User: The target is a Streptococcus DUF1722 domain-containing protein: MVEKSIKKQAEELWARYKYEVLSQSPKIYLEIRQYLKSDVVDLSEVHRLIEQARGMEENRQYVYTAMQHMWGYFKKVARPEEKRDFLFRLEQYAAGSVDKGTLIKALQDLLKHYPNTYLSNTSILKEDDE

The starting minibinder is: GGSSESSEEVREELEMVEDLPPILEYEAAAKGLDKEKAKKLLEEMLEAAKAYKEDPDSEEVLNALDRAEQRVIAAISS

The two are predicted to dock like this:
């Protein structure tokens, strides 16, 4: 491989971090999405925007939205009990009764049971303990 | 073979884009931006996202969505 285009590298980076960014800042999500429409992109600018989003305080509405979208990959394969349990946890999170880690763990467990290529490398589900 | 895996990603991406306007409208209001202007731009973005979801191969529809997103970014950027 002689060289991978900067555009392709930026798109791969974005694919890995898009759900984490969405969970932190829908505004930065939109900004990166539009930045990548440019003919010429700078990989360091994509990194900068991702780090800016990662540094923001947790907002339950943003996290709720991101978790719903990741859950979307499991809606068709999950059992009715798993659907009911996850949706209940989403509402508990919105109400402040559980933390973000509870949702991340639930999605990690679902991904382990129902593997898919769309989430296999997503950064927000790779916050593992080892 | 086809490349059907990208169609699932495209559909999910468009669903995410459809969910952004209500969130961004809330942010615009919290920042004290002109509510009517922000609402109009975000409604245009939402309609463009729905149109793109229904016709994702249309360059005209894609360009309309991109323009709507750029206008929203310009209006809410700090």
């Amino acid at each position: 491989m002689v060289e991978k285009s900067i555009k392709k590298q930026a798109e791969e980076l974005w694919a890995r971090y898009k759900y984490e960014v969405l969970s932190q800042s829908p505004k930065i999500y939109l900004e990166i999405r539009q930045y990548l429409k440019s003919d010429v992109v700078d990989l360091s600018e994509v990194h900068r925007l991702i780090e800016q989003a990662r540094g923001m305080e947790e907002n339950r509405q943003y996290v709720y939205t991101a978790m719903q979208h990741m859950w979307g990959y499991f809606k068709k394969v999950a059992r009715p009990e798993e659907k009911r349990d996850f949706l209940f946890r989403l509402e508990q999170y919105a109400a402040g009764s559980v933390d973000k880690g509870t949702l991340i763990k639930a999605l990690q467990d679902l991904l382990k049971h129902y593997p898919n290529t769309y989430l296999s490398n997503t950064s927000i589900l790779k916050e593992d303990d080892e | 073979g086809g490349s059907s895996e990208s169609s699932e990603e495209v559909r999910e991406e468009l669903e995410m884009v459809e969910d952004l306007p209500p969130i961004l409208e809330y942010e615009a209001a919290a920042k004290g931006l002109d509510k009517e202007k922000a609402k109009k731009l975000l409604e245009e973005m939402l309609e463009a996202a729905k149109a793109y979801k229904e016709d994702p191969d249309s360059e005209e529809v894609l360009n309309a969505l991109d323009r709507a997103e750029q206008r929203v970014i310009a209006a809410i950027s700090s």

Where do they meet?

Model: Binder helices 1 and 3 cover a mostly helical site, where the target's nonpolar L22, P26, Y29 and L30 lie near its positive K18, R33 and K37. All structures and binding effects here are computed, not observed. Each round mutates the best design so far, the parent.

User: What do R11P, I23V and E27D do?

Model: They rank far worse, leaving no reliable pose. In the parent, I23 rests against target P26, Y62 and T65, and E27 hydrogen-bonds to that tyrosine. Both replacements are shorter, and proline may disrupt helix 1.

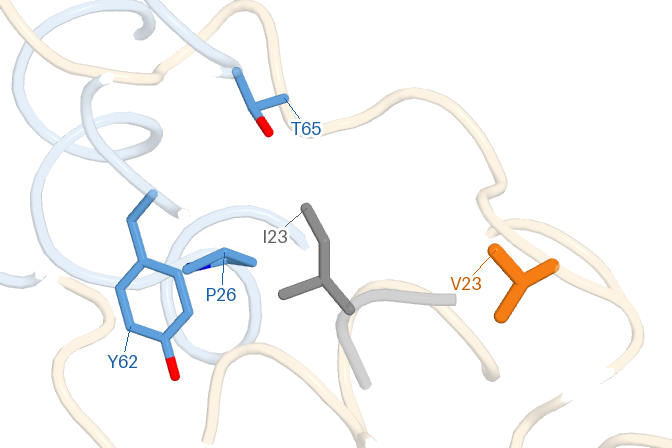
I23V overlaid on the parent's pose near target P26, Y62 and T65, with the old side chain gray, the new orange and target residues blue. Throughout, dashed lines are the polar contacts of just the one model drawn; the description keeps to bonds found in a majority of the models.

User: And R11W, E15T and D66W?

Model: These are predicted to be strongly deleterious, with docking uncertain. Binder R11 and E15 make little target contact, but D66 hydrogen-bonds to target Q34 and forms a salt bridge with K37, which tryptophan cannot do.

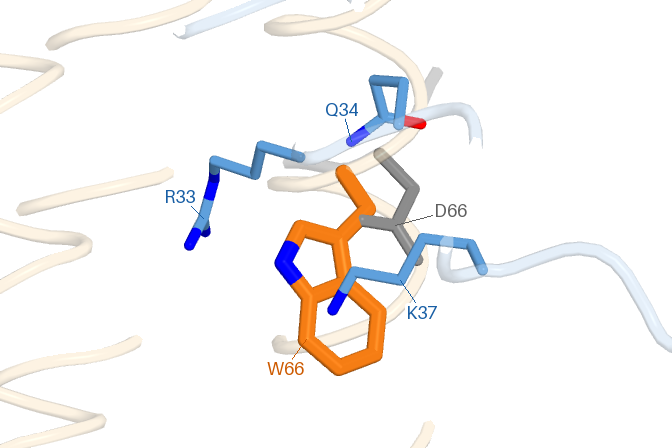
D66W overlaid on the parent's pose near target R33, Q34 and K37.

User: What about E5M, E13I and I73K?

Model: The variant ranks far worse and has no dependable pose. Binder E13 pairs with target K18 and R33, while I73 lies against target L30, E31 and Q34. Removing the acid or putting charge beside leucine could each be costly.

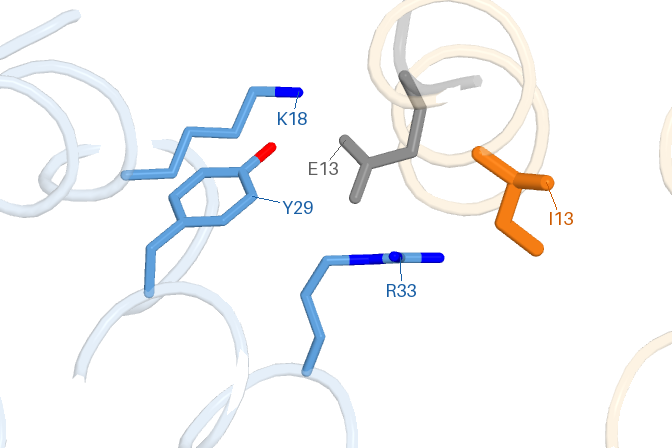
E13I with target K18, Y29 and R33.

User: How do E9Y, D66N and V72I fare?

Model: They are predicted to destabilize the complex severely, leaving its geometry unresolved. The parent's E9 contacts target Y118, and its V72 contacts target L30. Both grow bulkier, while asparagine removes the charge facing target K37.

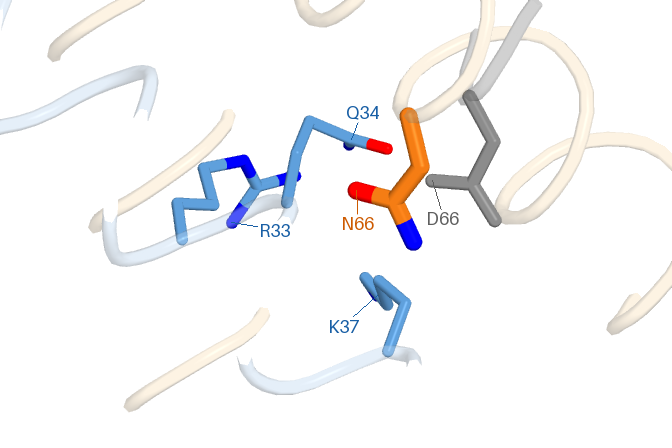
D66N overlaid on the parent's pose near target R33, Q34 and K37.

User: What happens with E13D and E27R?

Model: The pair ranks far worse, without a credible pose. Aspartate keeps the charge but may not reach target K18 and R33. Arginine replaces the hydrogen-bond partner of target Y62 and may repel target K27.

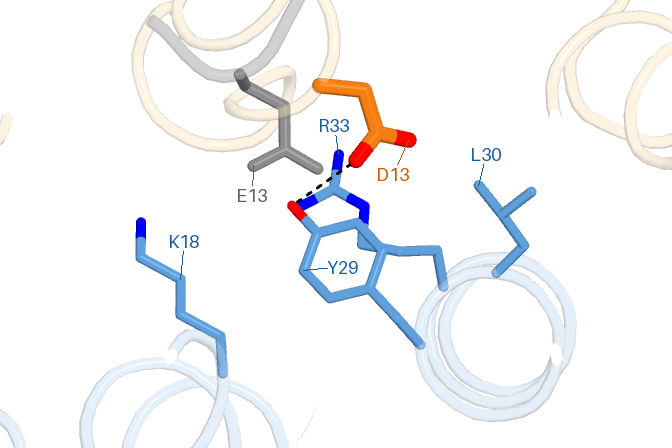
E13D with target K18, Y29 and R33.

User: And E15H, E27V and S77Y?

Model: Binding is predicted to be greatly impaired, and placement is uncertain. Valine cannot keep binder E27's hydrogen bond to target Y62. Binder S77 only grazes target K27 and E31, where tyrosine might crowd.

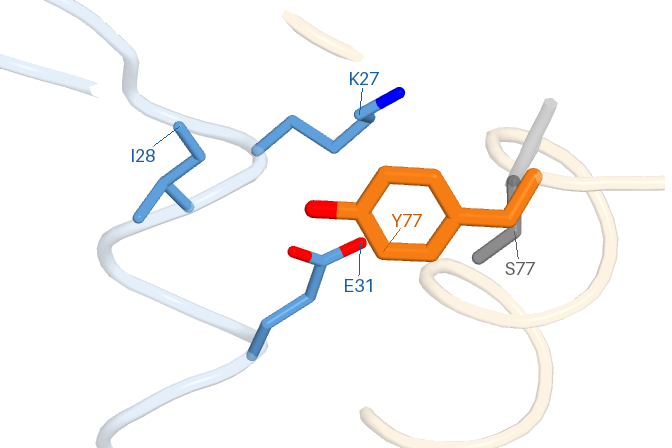
S77Y overlaid on the parent's pose near target K27, I28 and E31.

User: What about E5M with M16L?

Model: This ranks better and becomes the parent. Binder position 5 loses its backbone hydrogen bond to target Y118. Binder L16 keeps target L22, Y29 and H69 but loses Y19. Leucine may fit with less flexibility, though these losses don't explain the gain.

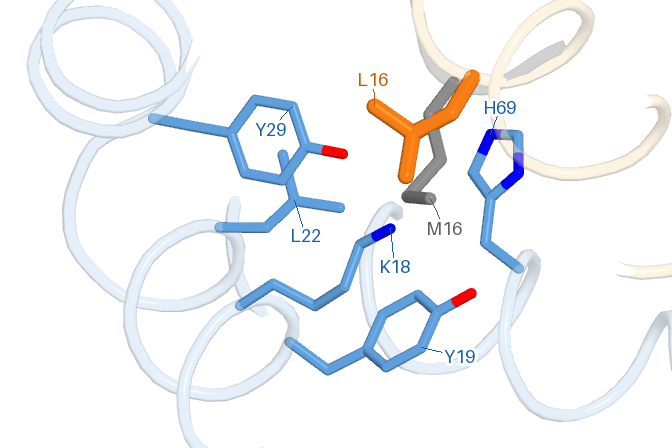
M16L with target Y19, L22, Y29 and H69.

User: How do E15P, I23M and M45L do?

Model: They rank far below the new parent, with no trustworthy pose. Proline may break helix 1, and methionine reshapes the side chain lying against target P26, Y62 and T65. Either could be responsible, as could the change in helix 2.

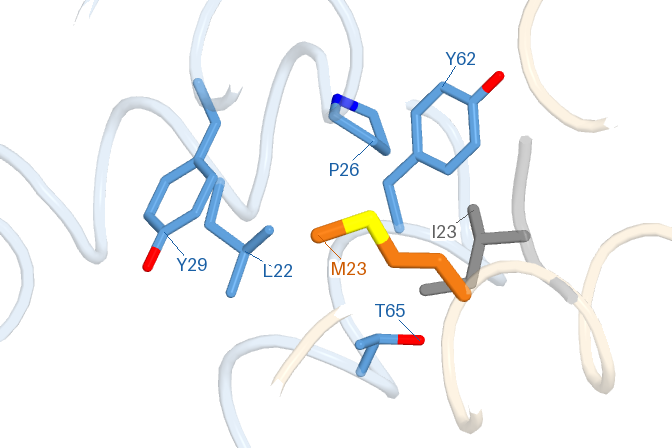
I23M with target P26, Y62 and T65.

User: And E12G, E18V and E54A?

Model: They are predicted to be neutral, so the parent stays. Glycine gives up binder E12's hydrogen bond to target H69 and most contact with Y73, suggesting both are dispensable. The other positions make no lasting target contact before or after.

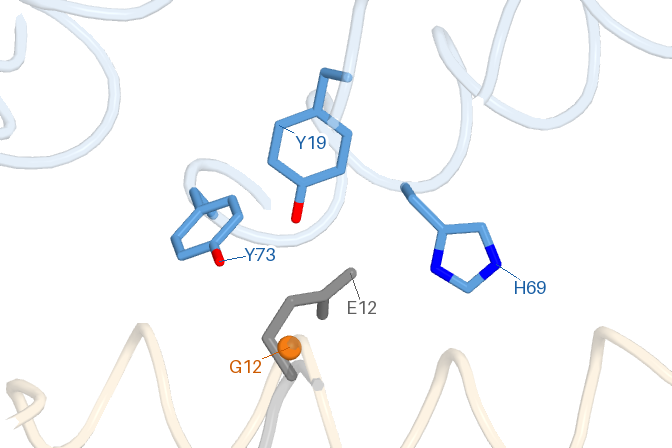
E12G with target Y19, H69 and Y73.

User: What do E8D, P22R and K39E do?

Model: They are predicted to be beneficial and are carried forward. Binder D8 loosens contact with target Y73 and brushes K76, R22 skims target Q61, T65 and Q68, and E39 stays clear. Binder E12 and E13 lose hydrogen bonds, while E27 gains one to target K27's backbone. Replacing proline may steady helix 1, but its effect isn't isolated.

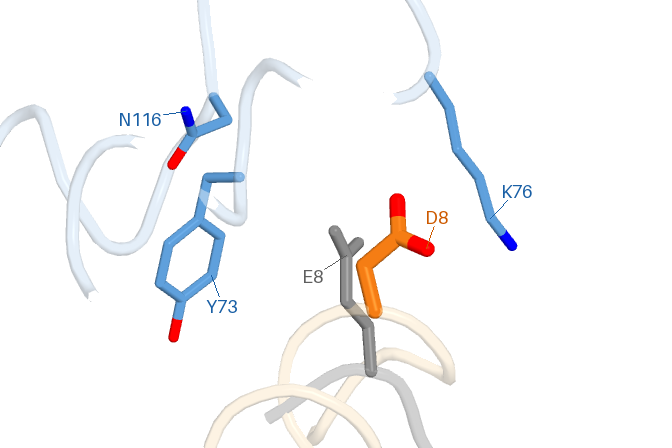
E8D with target Y73, K76 and N116.

User: What about E9D, E27A and E69R?

Model: The result ranks far worse, and docking becomes unreliable. Binder E69 forms a salt bridge with target R33 and hydrogen-bonds to Q34, so arginine probably brings repulsion. Alanine also strips away the side chain contacting target K27 and Y62.

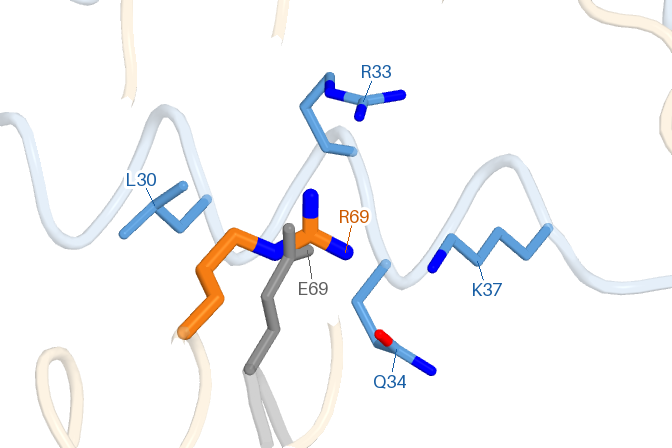
E69R with target L30, R33, Q34 and K37.

User: And E18A, R22Y and L24Q?

Model: A large destabilization of the complex is predicted, with no clear pose. Binder L24 rests on target P26, a nonpolar ring that glutamine may suit poorly. Tyrosine also replaces arginine beside polar target residues.

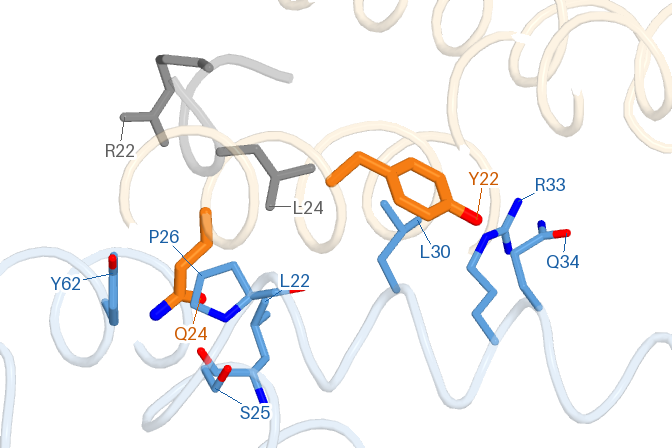
R22Y and L24Q overlaid on the parent's pose near target P26 and Y62.

User: How do D8Y, L62T and E69D fare?

Model: They rank far worse, with placement unresolved. Binder D8 and L62 touch the target only lightly. Aspartate preserves binder E69's charge but may fall short of target R33 and Q34.

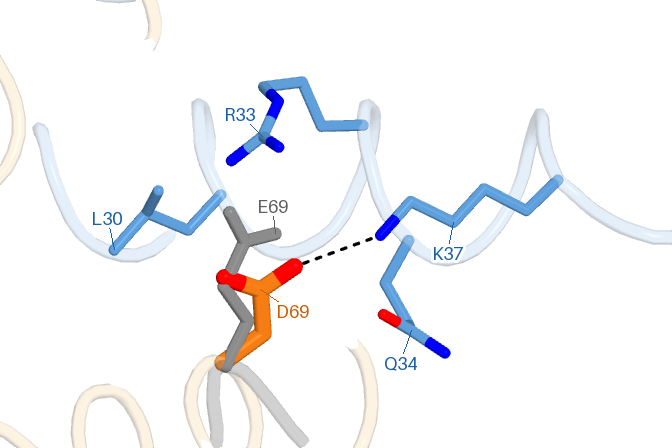
E69D with target L30, R33 and Q34.

User: What happens with V10T, E25L and I73V?

Model: These are predicted to impair binding. Binder V73 keeps target L30 and E31 but loses Q34, suggesting valine is too small. The other positions stay away from the target, though they could affect the fold.

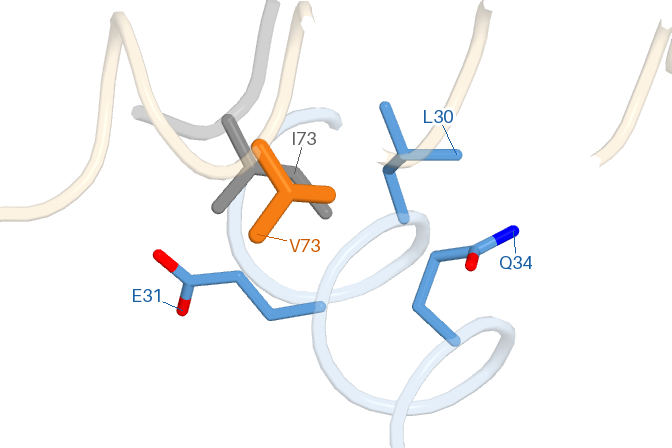
I73V with target L30, E31 and Q34.

User: And L16I, Q70R and I73L?

Model: This combination ranks better and becomes the parent. Binder I16 regains target Y19, and L73 retains target L30, E31 and Q34. Binder R70 still touches target Q34 but loses the hydrogen bond. Elsewhere, binder E13 and E27 recover hydrogen bonds to target Y29 and Y62, while D66 and S77 lose theirs. Closer packing may help, though no mutation is tested alone.

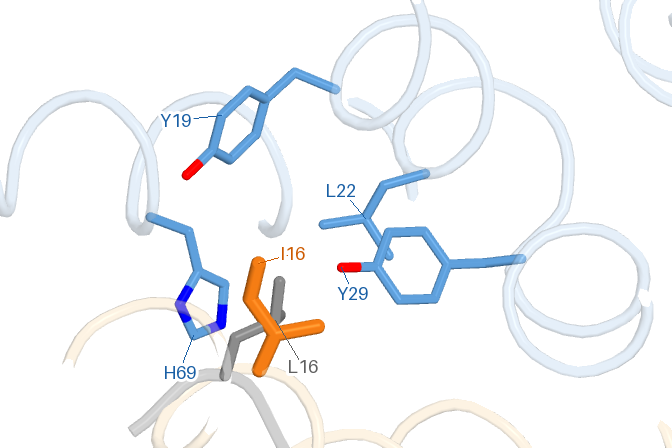
L16I with target Y19, L22, Y29 and H69.

User: What about V10Q, L20I and L33M?

Model: They rank far worse. Binder I20 keeps target Y29 and adds P26 and L30, while the other positions remain out of contact, so the contacts don't explain the drop. Isoleucine's branching might strain the helix, or the other mutations might disturb the fold.

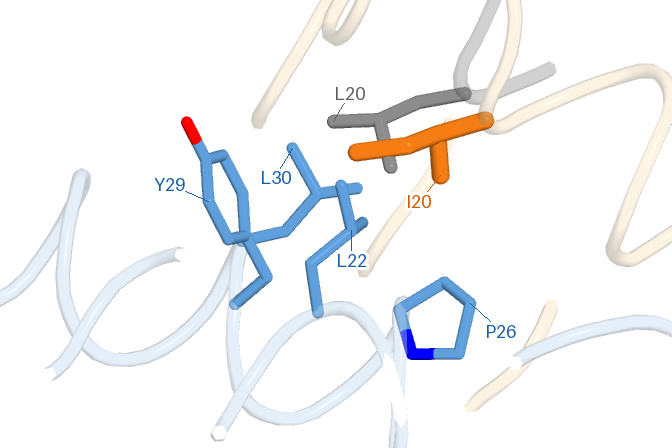
L20I with target P26, Y29 and L30.

User: Which design comes out best?

Model: The one carrying E5M, E8D, M16I, P22R, K39E, Q70R and I73L ranks far better than the start, with a confidently predicted interface: GGSSMSSDEVREELEIVEDLPRILEYEAAAKGLDKEKAEKLLEEMLEAAKAYKEDPDSEEVLNALDRAERRVLAAISS

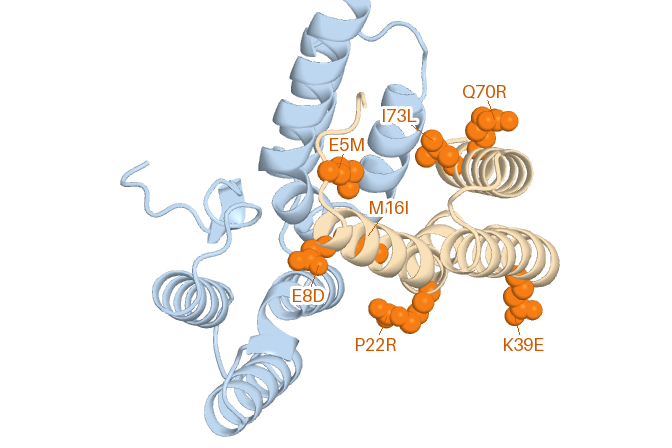
The final complex, with the target pale blue, the binder pale orange and side chains that differ from the start as orange spheres.

User: So what does this target want?

Model: The predictions favor a nonpolar core bordered by acids. Binder I16 fits against target Y19, L22, Y29 and H69, with binder L20 also on Y29. Binder I23 and L24 cover target P26, and a full-sized aliphatic residue such as binder L73 covers target L30, E31 and Q34.

Around them, the favored design keeps binder E13 facing target K18 and R33, binder E69 facing target R33, and binder D66 facing target K37. Binder E27 hydrogen-bonds to target Y62, and binder R22 to target T65.

The predictions argue against shortening, neutralizing or reversing those acids, making the core smaller or polar, and adding proline to helix 1. Because mutations come in groups, each of these preferences remains an inference.